The target is CRISPR type III-B/RAMP module-associated protein Cmr5, from Pseudomonadota.

Target sequence: MRTMDQQRAEYAWEHVRGRCAKDYANLAKSMPAMVMTNGLMPTLAFLEGKGDAHHRRLLSDVLGWLIQRQILESEPDFRDAMEQLRKMSAREYQRATEETLAILKWIRHFADAVKE

Starting antibody Fv, with heavy (HC) and light (LC) chains each numbered sequentially: VH: EVQLVQSGAEVKKPGASVKVSCKASGYIFTGYFIHWVRQAPGQGLEWIGGIGPGRGKTIYRRKFQGRVTMTADTSTSTVYMELSSLRSEDTAVYYCARLPWGGFGYWGQGTLVTVSS VL: DVQVTQSPSSLSASVGDRVTITCRSSQSDKERKRAIMISWYLHKPGKAPQLLIYENEFLYSGVPDRFSGSGSGTDFTLTISSLQPEDFATYYCMQDDDRRYTFGQGTKVEIK

The predicted pose of the binder on its target:
């Protein structure tokens, strides 16, 4: 049996290794601060609004983790993801934010380690 | 490990309906859409639609709108695709698949549906 | 609806040849909000399709590195650097358009 943090590390590694360009790594470095400053939903909206490949990839990686944690249901498109988050209780929204920060920590570390 | 196991081959007459099942295991069933793709003899792959089992959201290719219904049973982790008003050109191998979330392709073994008089 | 066109429809090649297959989306740059995402599949009769490349360029786990994907905008390419006997199959690209999927018509790679 693996700890939750070991599962986060495995997920982050699988989504970063062999898939990490410099622009994805640079974006990942800035994302924890953006979540802390602006909140979860505005940060996801920022990623969707940019729309290019590395923003799309990072958005997908974050949403995929929240689905694996059963915080979000189904593979949502952006609109469905926002609807689920908006309807959450305050406790569940806080958990979604905490899990996002936790997975971004691993994504950032692995992206920094394998960039180039 | 992720597995998608489909129901067996079907033979149907024109005008009938067919319902193909896809039982999922090895992952959180409600977390991922299951999609259906078919290949008619001598033809390419064709996406039919998908269903998100957690909320029951369906997305159908326009071509199949009105003829296809997808449902999910979370108690058995099974998705169903029902295609109505069958024609001979609906003869195909039908696959369920968990497509590109995280970029990993998982496919059922395929179900041959034959529509003949 | 998005249309996806592959080229060529078929080709003949020998073991060891470099093979290139292209895939073009009908989606115009000025109308799209998001980058186009293409995946590539290998399909042999009687078997389920096999994912080779996802998100335009990334090699799926267990797929040999002779396969590579490239492209941006609306034009994408699958390359097989040195064709092997097991690579004779039909290849499909597929566009993921916000959970709606469109396959190209396929490219049959045959032994010369």

All structures and binding effects here are computed, not measured.

## LC Met37→Lys

Q: Suppose LC Met37→Lys is present. Does the antibody become a poorer binder?

A: Yes, a far poorer one is predicted. In CDR-L1, methionine rests against target Ala53 and Arg56. Lysine loses the alanine contact and puts a positive charge beside the arginine, probably repelling it. The antibody shifts, losing backbone hydrogen bonds to target Ser74 and Glu75. The starting antibody remains the working design, the base for each variant until beaten.

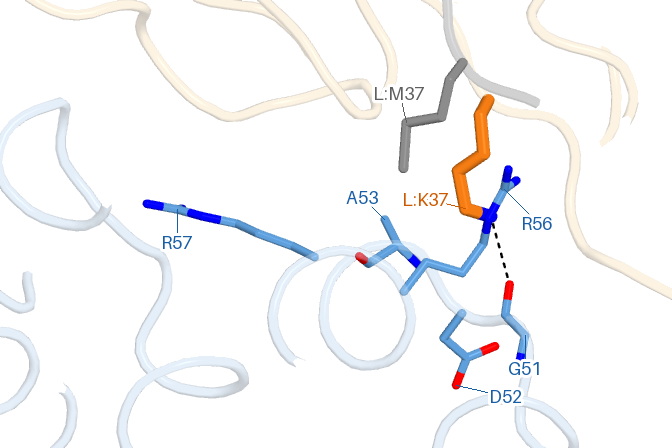
LC Met37→Lys (old side chain gray, new orange) near target Ala53, Arg56 and Arg57 (blue). Here and below, any dashes link polar atoms that lie close in one sampled model; the description keeps to bonds found in a majority of the models.

## LC Met37→Tyr

Q: If the LC Met37→Tyr variant is made, does it lose grip?

A: Yes, its predicted grip loosens greatly. Tyrosine keeps methionine's contacts and adds hydrogen bonds to the backbone of target Ala53 and Arg57, so the contacts don't explain the loss. Burying its hydroxyl may be costly.

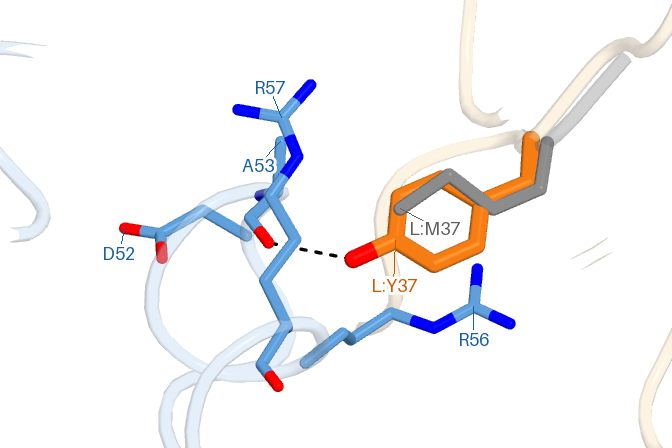
LC Met37→Tyr with target Ala53, Arg56 and Arg57.

## HC Ile28→Gly

Q: Would HC Ile28→Gly bind more weakly than the working design, or more strongly?

A: Probably neither; the predictions are roughly equal. This CDR-H1 isoleucine leans on target Gln70, which glycine hardly reaches, suggesting that the contact contributes little.

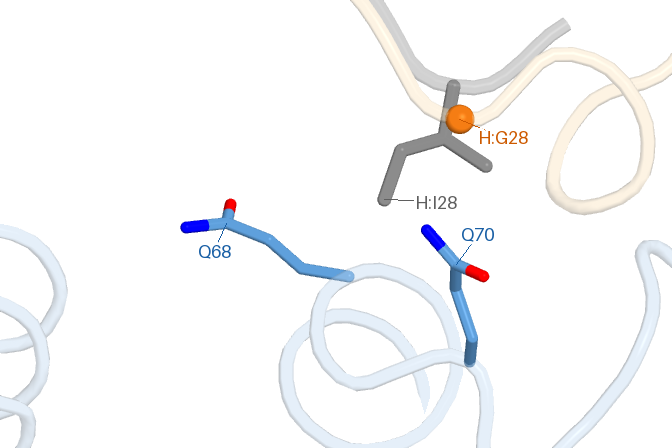
HC Ile28→Gly with target Gln68 and Gln70.

## HC Ile28→Ser

Q: With HC Ile28→Ser, is this a poorer binder?

A: No, it is predicted to be about as good. Small, polar serine also gives up most contact with target Gln70, so hydrophobic bulk seems optional here.

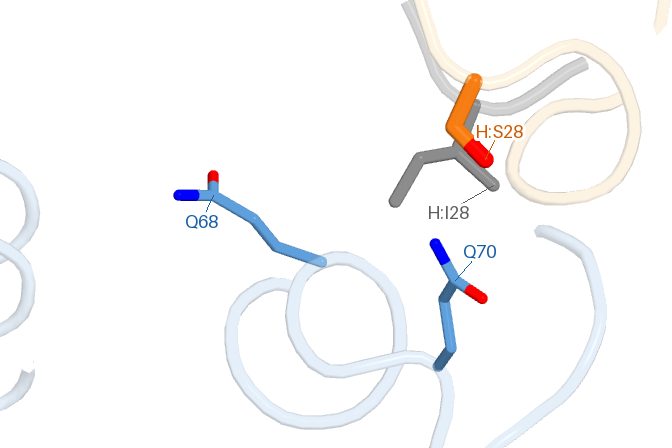
HC Ile28→Ser with target Gln68 and Gln70.

## LC Ile36, Met37 and Glu57

Q: Does the LC Ile36→Thr + LC Met37→Leu + LC Glu57→Arg variant lose grip?

A: Yes, its computed grip is far looser, and no reliable bound arrangement emerges. LC Glu57, in CDR-L2, forms a salt bridge with target Arg57, making its charge reversal a plausible culprit. The two CDR-L1 edits could also contribute.

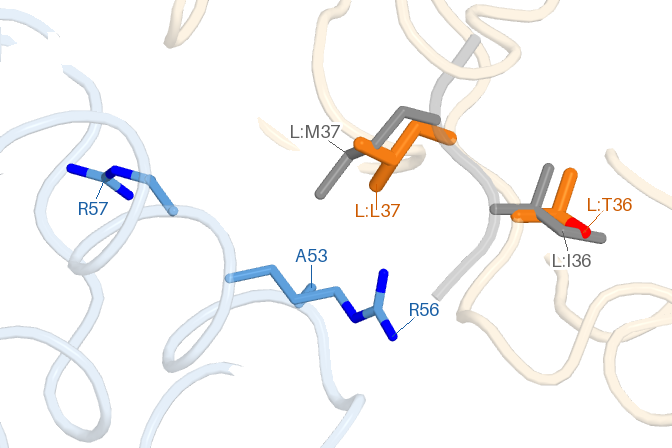
LC Ile36→Thr + LC Met37→Leu with target Ala53, Arg56 and Arg57.

## HC Tyr32, LC Lys33 and LC Arg34

Q: Would HC Tyr32→Arg + LC Lys33→Tyr + LC Arg34→Lys weaken binding or strengthen it?

A: Probably neither, by prediction. HC Arg32 keeps tyrosine's contact with target Glu75 and adds a salt bridge, while neighboring HC Gly31 loses its backbone bond there. LC Lys34 preserves the bridge to target Glu48, and LC position 33 stays peripheral. None is kept.

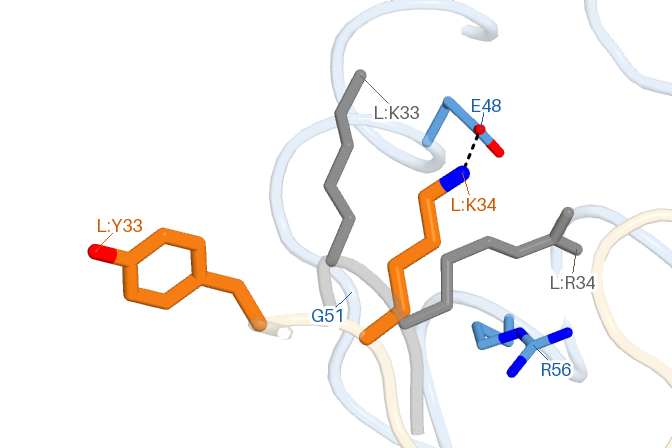
LC Lys33→Tyr + LC Arg34→Lys with target Glu48, Gly51 and Arg56.

## LC Arg34→Glu

Q: Suppose the antibody carries LC Arg34→Glu. Is it a poorer binder?

A: Yes, much poorer in the prediction, which cannot place it with confidence. The CDR-L1 arginine pairs with target Glu48, and glutamate likely turns that attraction into repulsion.

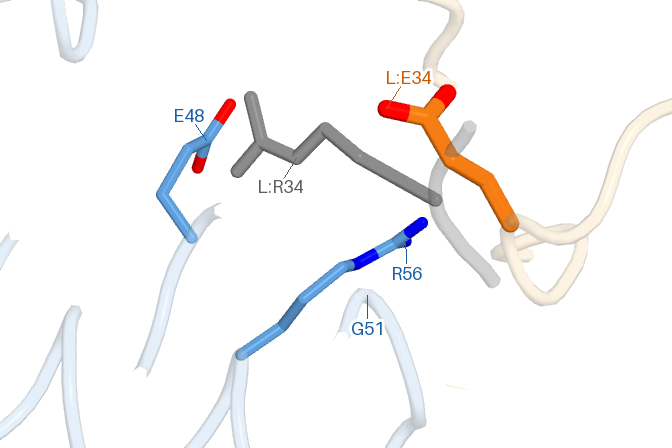
LC Arg34→Glu with target Glu48, Gly51 and Arg56.

## HC Thr30→Asn

Q: If HC Thr30→Asn is made, does the grip loosen?

A: No, the modelled grip stays about the same. Both residues hydrogen-bond to target Ser74 backbone to backbone, which probably explains why this CDR-H1 swap matters little.

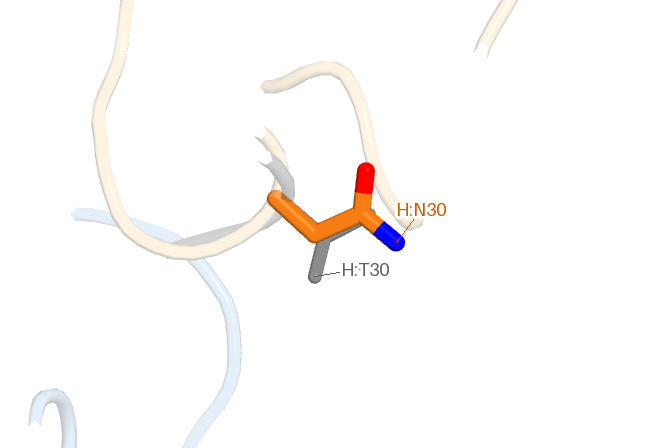
A close-up of HC Thr30→Asn.

## HC Ile28, HC Gly54 and LC Asp98

Q: Would HC Ile28→Leu + HC Gly54→Glu + LC Asp98→Arg bind more weakly or more strongly?

A: Far more weakly, the prediction says, with no dependable structure to explain why. Replacing LC Asp98 should relieve repulsion from target Asp77, but HC Glu54 could create repulsion near target Glu73. No single edit can be blamed.

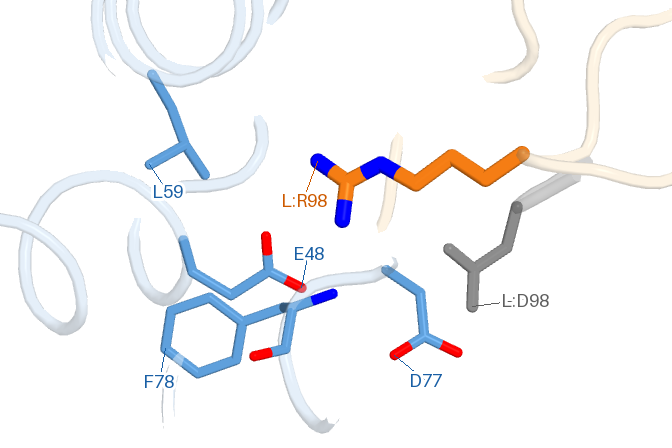
LC Asp98→Arg with target Glu48, Leu59, Asp77 and Phe78.

## HC Phe104→Lys

Q: Suppose HC Phe104→Lys is present. Does the binder get poorer?

A: No, it is predicted to get better. This CDR-H3 phenylalanine has no consistent target contact, whereas lysine just reaches target Glu14, perhaps adding electrostatic attraction. Elsewhere, HC Arg55 gains a hydrogen bond to target Ser74, and LC Arg99 a salt bridge with target Asp77. This variant becomes the working design.

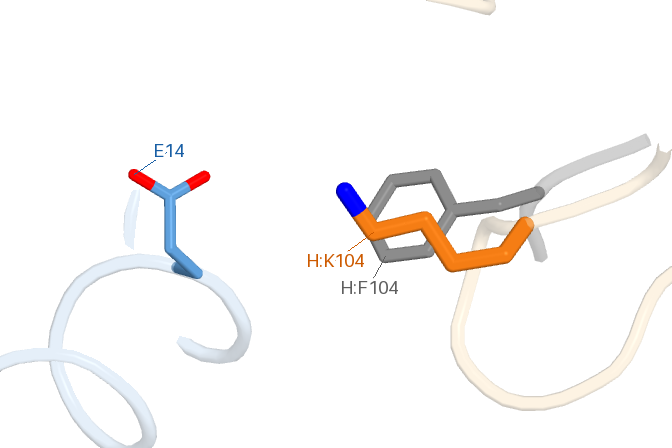
HC Phe104→Lys with target Glu14.

## HC Gly54→Ala

Q: Does the HC Gly54→Ala variant lose grip against the new working design?

A: No, its expected grip is about equal. In CDR-H2, alanine retains glycine's backbone hydrogen bond to target Ser74 and adds contact with target Glu73. A methyl group apparently fits without helping, so glycine stays.

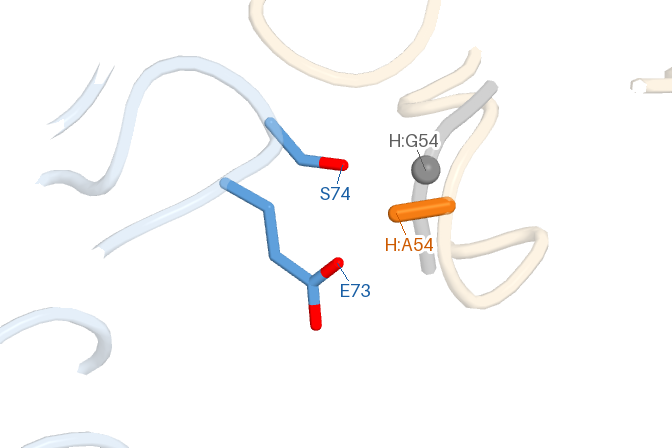
HC Gly54→Ala with target Glu73 and Ser74.

## HC Gly31→Ile

Q: Would HC Gly31→Ile make binding weaker or stronger?

A: Probably neither; computed binding is similar. Isoleucine meets target Ile67, but HC Tyr32 loses that same contact, and glycine's backbone bond to target Ser74 disappears. It looks like an even trade within CDR-H1.

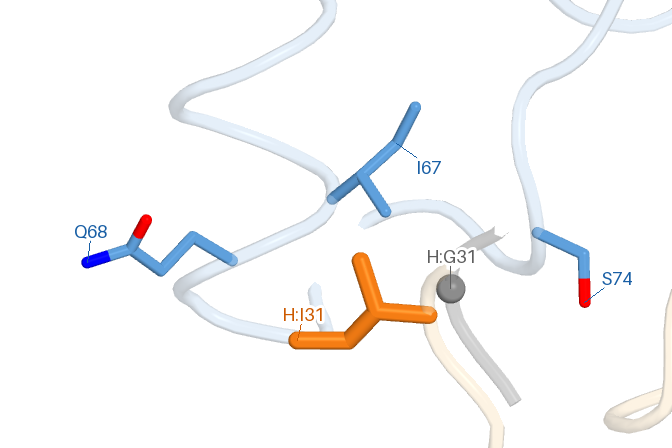
HC Gly31→Ile with target Ile67, Gln68 and Ser74.

## LC Asp98→His

Q: With LC Asp98→His, does the antibody become a poorer binder?

A: No, about as good as before is the prediction. Both residues only graze target Asp77 from CDR-L3, which may be why removing the negative charge brings no benefit.

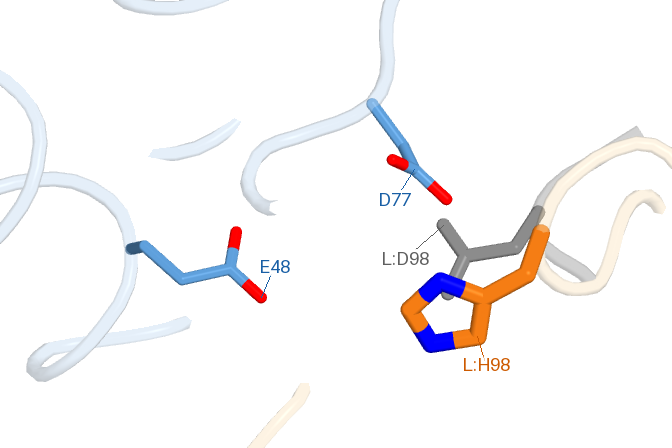
LC Asp98→His with target Glu48 and Asp77.

## LC Lys33→Tyr

Q: If LC Lys33→Tyr is made alone, is grip lost?

A: No, the predicted grip holds about steady. Lysine and tyrosine both merely brush target Lys50 and Gly51, apparently too lightly for their different chemistry to matter.

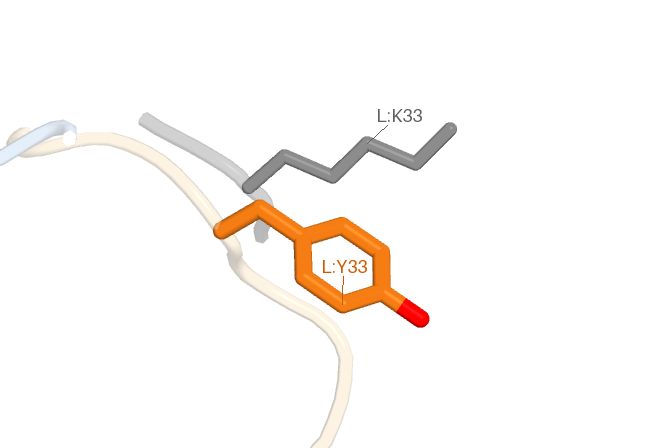
A close-up of LC Lys33→Tyr.

## LC Arg99→Lys

Q: Would LC Arg99→Lys bind more weakly than the working design, or more strongly?

A: Most likely neither; they are modelled as roughly equal. This CDR-L3 position exchanges its salt bridge with target Asp77 for packing against target Glu75 and a hydrogen bond to its backbone, which may compensate. Arginine stays.

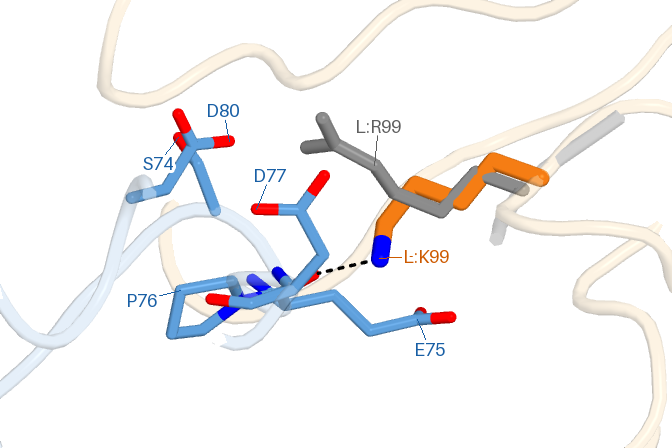
LC Arg99→Lys with target Glu75, Pro76 and Asp77.

## LC Met37→Phe

Q: Suppose LC Met37→Phe is present. Is the result a poorer binder?

A: No, a better one is predicted. Phenylalanine keeps the contacts with target Ala53 and Arg56 and extends to target Arg57. Its nonpolar ring plausibly suits the alanine and the arginines' hydrocarbon stems. Tyrosine's poor showing, though on the starting design, suggests that an added hydroxyl is unwelcome. The edit joins HC Lys104 in the working design.

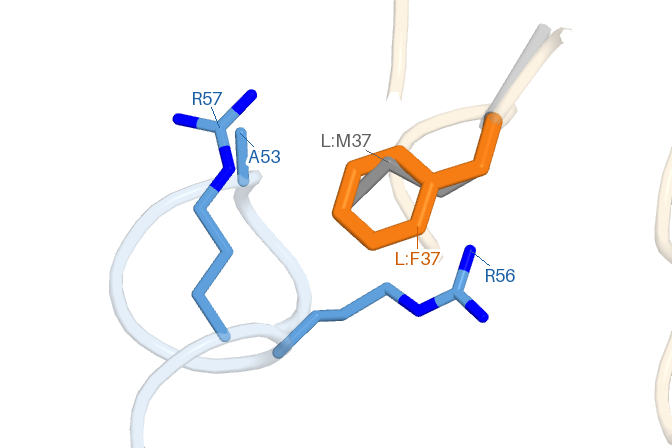
LC Met37→Phe with target Ala53, Arg56 and Arg57.

## HC Lys57, Gly102 and Gly103

Q: If HC Lys57→Arg + HC Gly102→Asn + HC Gly103→Leu is made, does it lose grip?

A: No, its predicted grip tightens. The old residues make little or no target contact. In CDR-H2, HC Arg57 now forms a salt bridge with target Asp80. In CDR-H3, HC Asn102 hydrogen-bonds to target Tyr11, His15 and the Ser60 backbone, while HC Leu103 settles against target Glu14, His15 and Arg19.

HC Lys104 also gains a salt bridge with target Glu14, although LC Tyr54 loses contact with target Arg19. Filling unused space probably helps, but the credit cannot be divided among the edits. All three are kept.

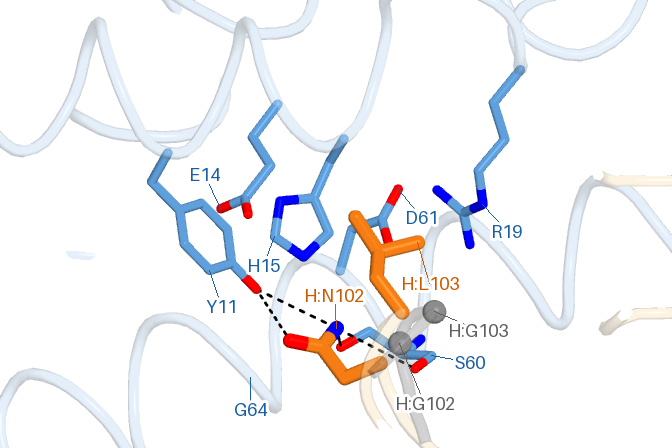
HC Gly102→Asn + HC Gly103→Leu with target Tyr11, Glu14, His15, Arg19 and Ser60.

## What Cmr5 wants from a binder

The best design combines HC Lys57→Arg + HC Gly102→Asn + HC Gly103→Leu + HC Phe104→Lys + LC Met37→Phe. It is predicted to bind far better than the start, with a confidently modelled interface.

Final sequence: VH: EVQLVQSGAEVKKPGASVKVSCKASGYIFTGYFIHWVRQAPGQGLEWIGGIGPGRGRTIYRRKFQGRVTMTADTSTSTVYMELSSLRSEDTAVYYCARLPWNLKGYWGQGTLVTVSS VL: DVQVTQSPSSLSASVGDRVTITCRSSQSDKERKRAIFISWYLHKPGKAPQLLIYENEFLYSGVPDRFSGSGSGTDFTLTISSLQPEDFATYYCMQDDDRRYTFGQGTKVEIK

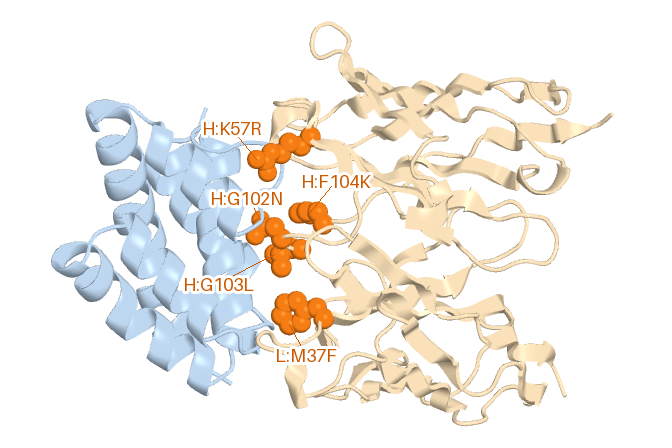
The final complex, with the target pale blue, the binder pale orange and changed side chains as orange spheres.

The predictions favor charges matched to each patch of the target. Acidic LC Glu55 and Glu57 face the basic patch of target Arg19 and Arg57, and LC Asp96 pairs with target Arg56. Positive side chains serve the acidic patches: LC Arg34 at target Glu48, HC Arg55 and Arg57 at target Asp80, LC Arg99 at target Asp77, and HC Lys104 at target Glu14.

For packing, they favor phenylalanine at LC position 37 and a fuller CDR-H3, with polar HC Asn102 and hydrophobic HC Leu103, a pair tested only alongside HC Arg57. HC Trp101 lies against target Leu63, Gly64 and Ile67, and HC Phe33 against target Ser74 and Glu75, though neither is varied. Nearby HC positions 30 and 31 bond through their backbones and tolerate the swaps tried, as do the peripheral HC position 28 and LC position 33.

The predictions disfavor lysine or tyrosine at LC position 37 and glutamate at LC position 34. Reversing the charge of LC Glu57 or placing an acid at HC position 54 also looks risky, although that evidence comes only from combined edits.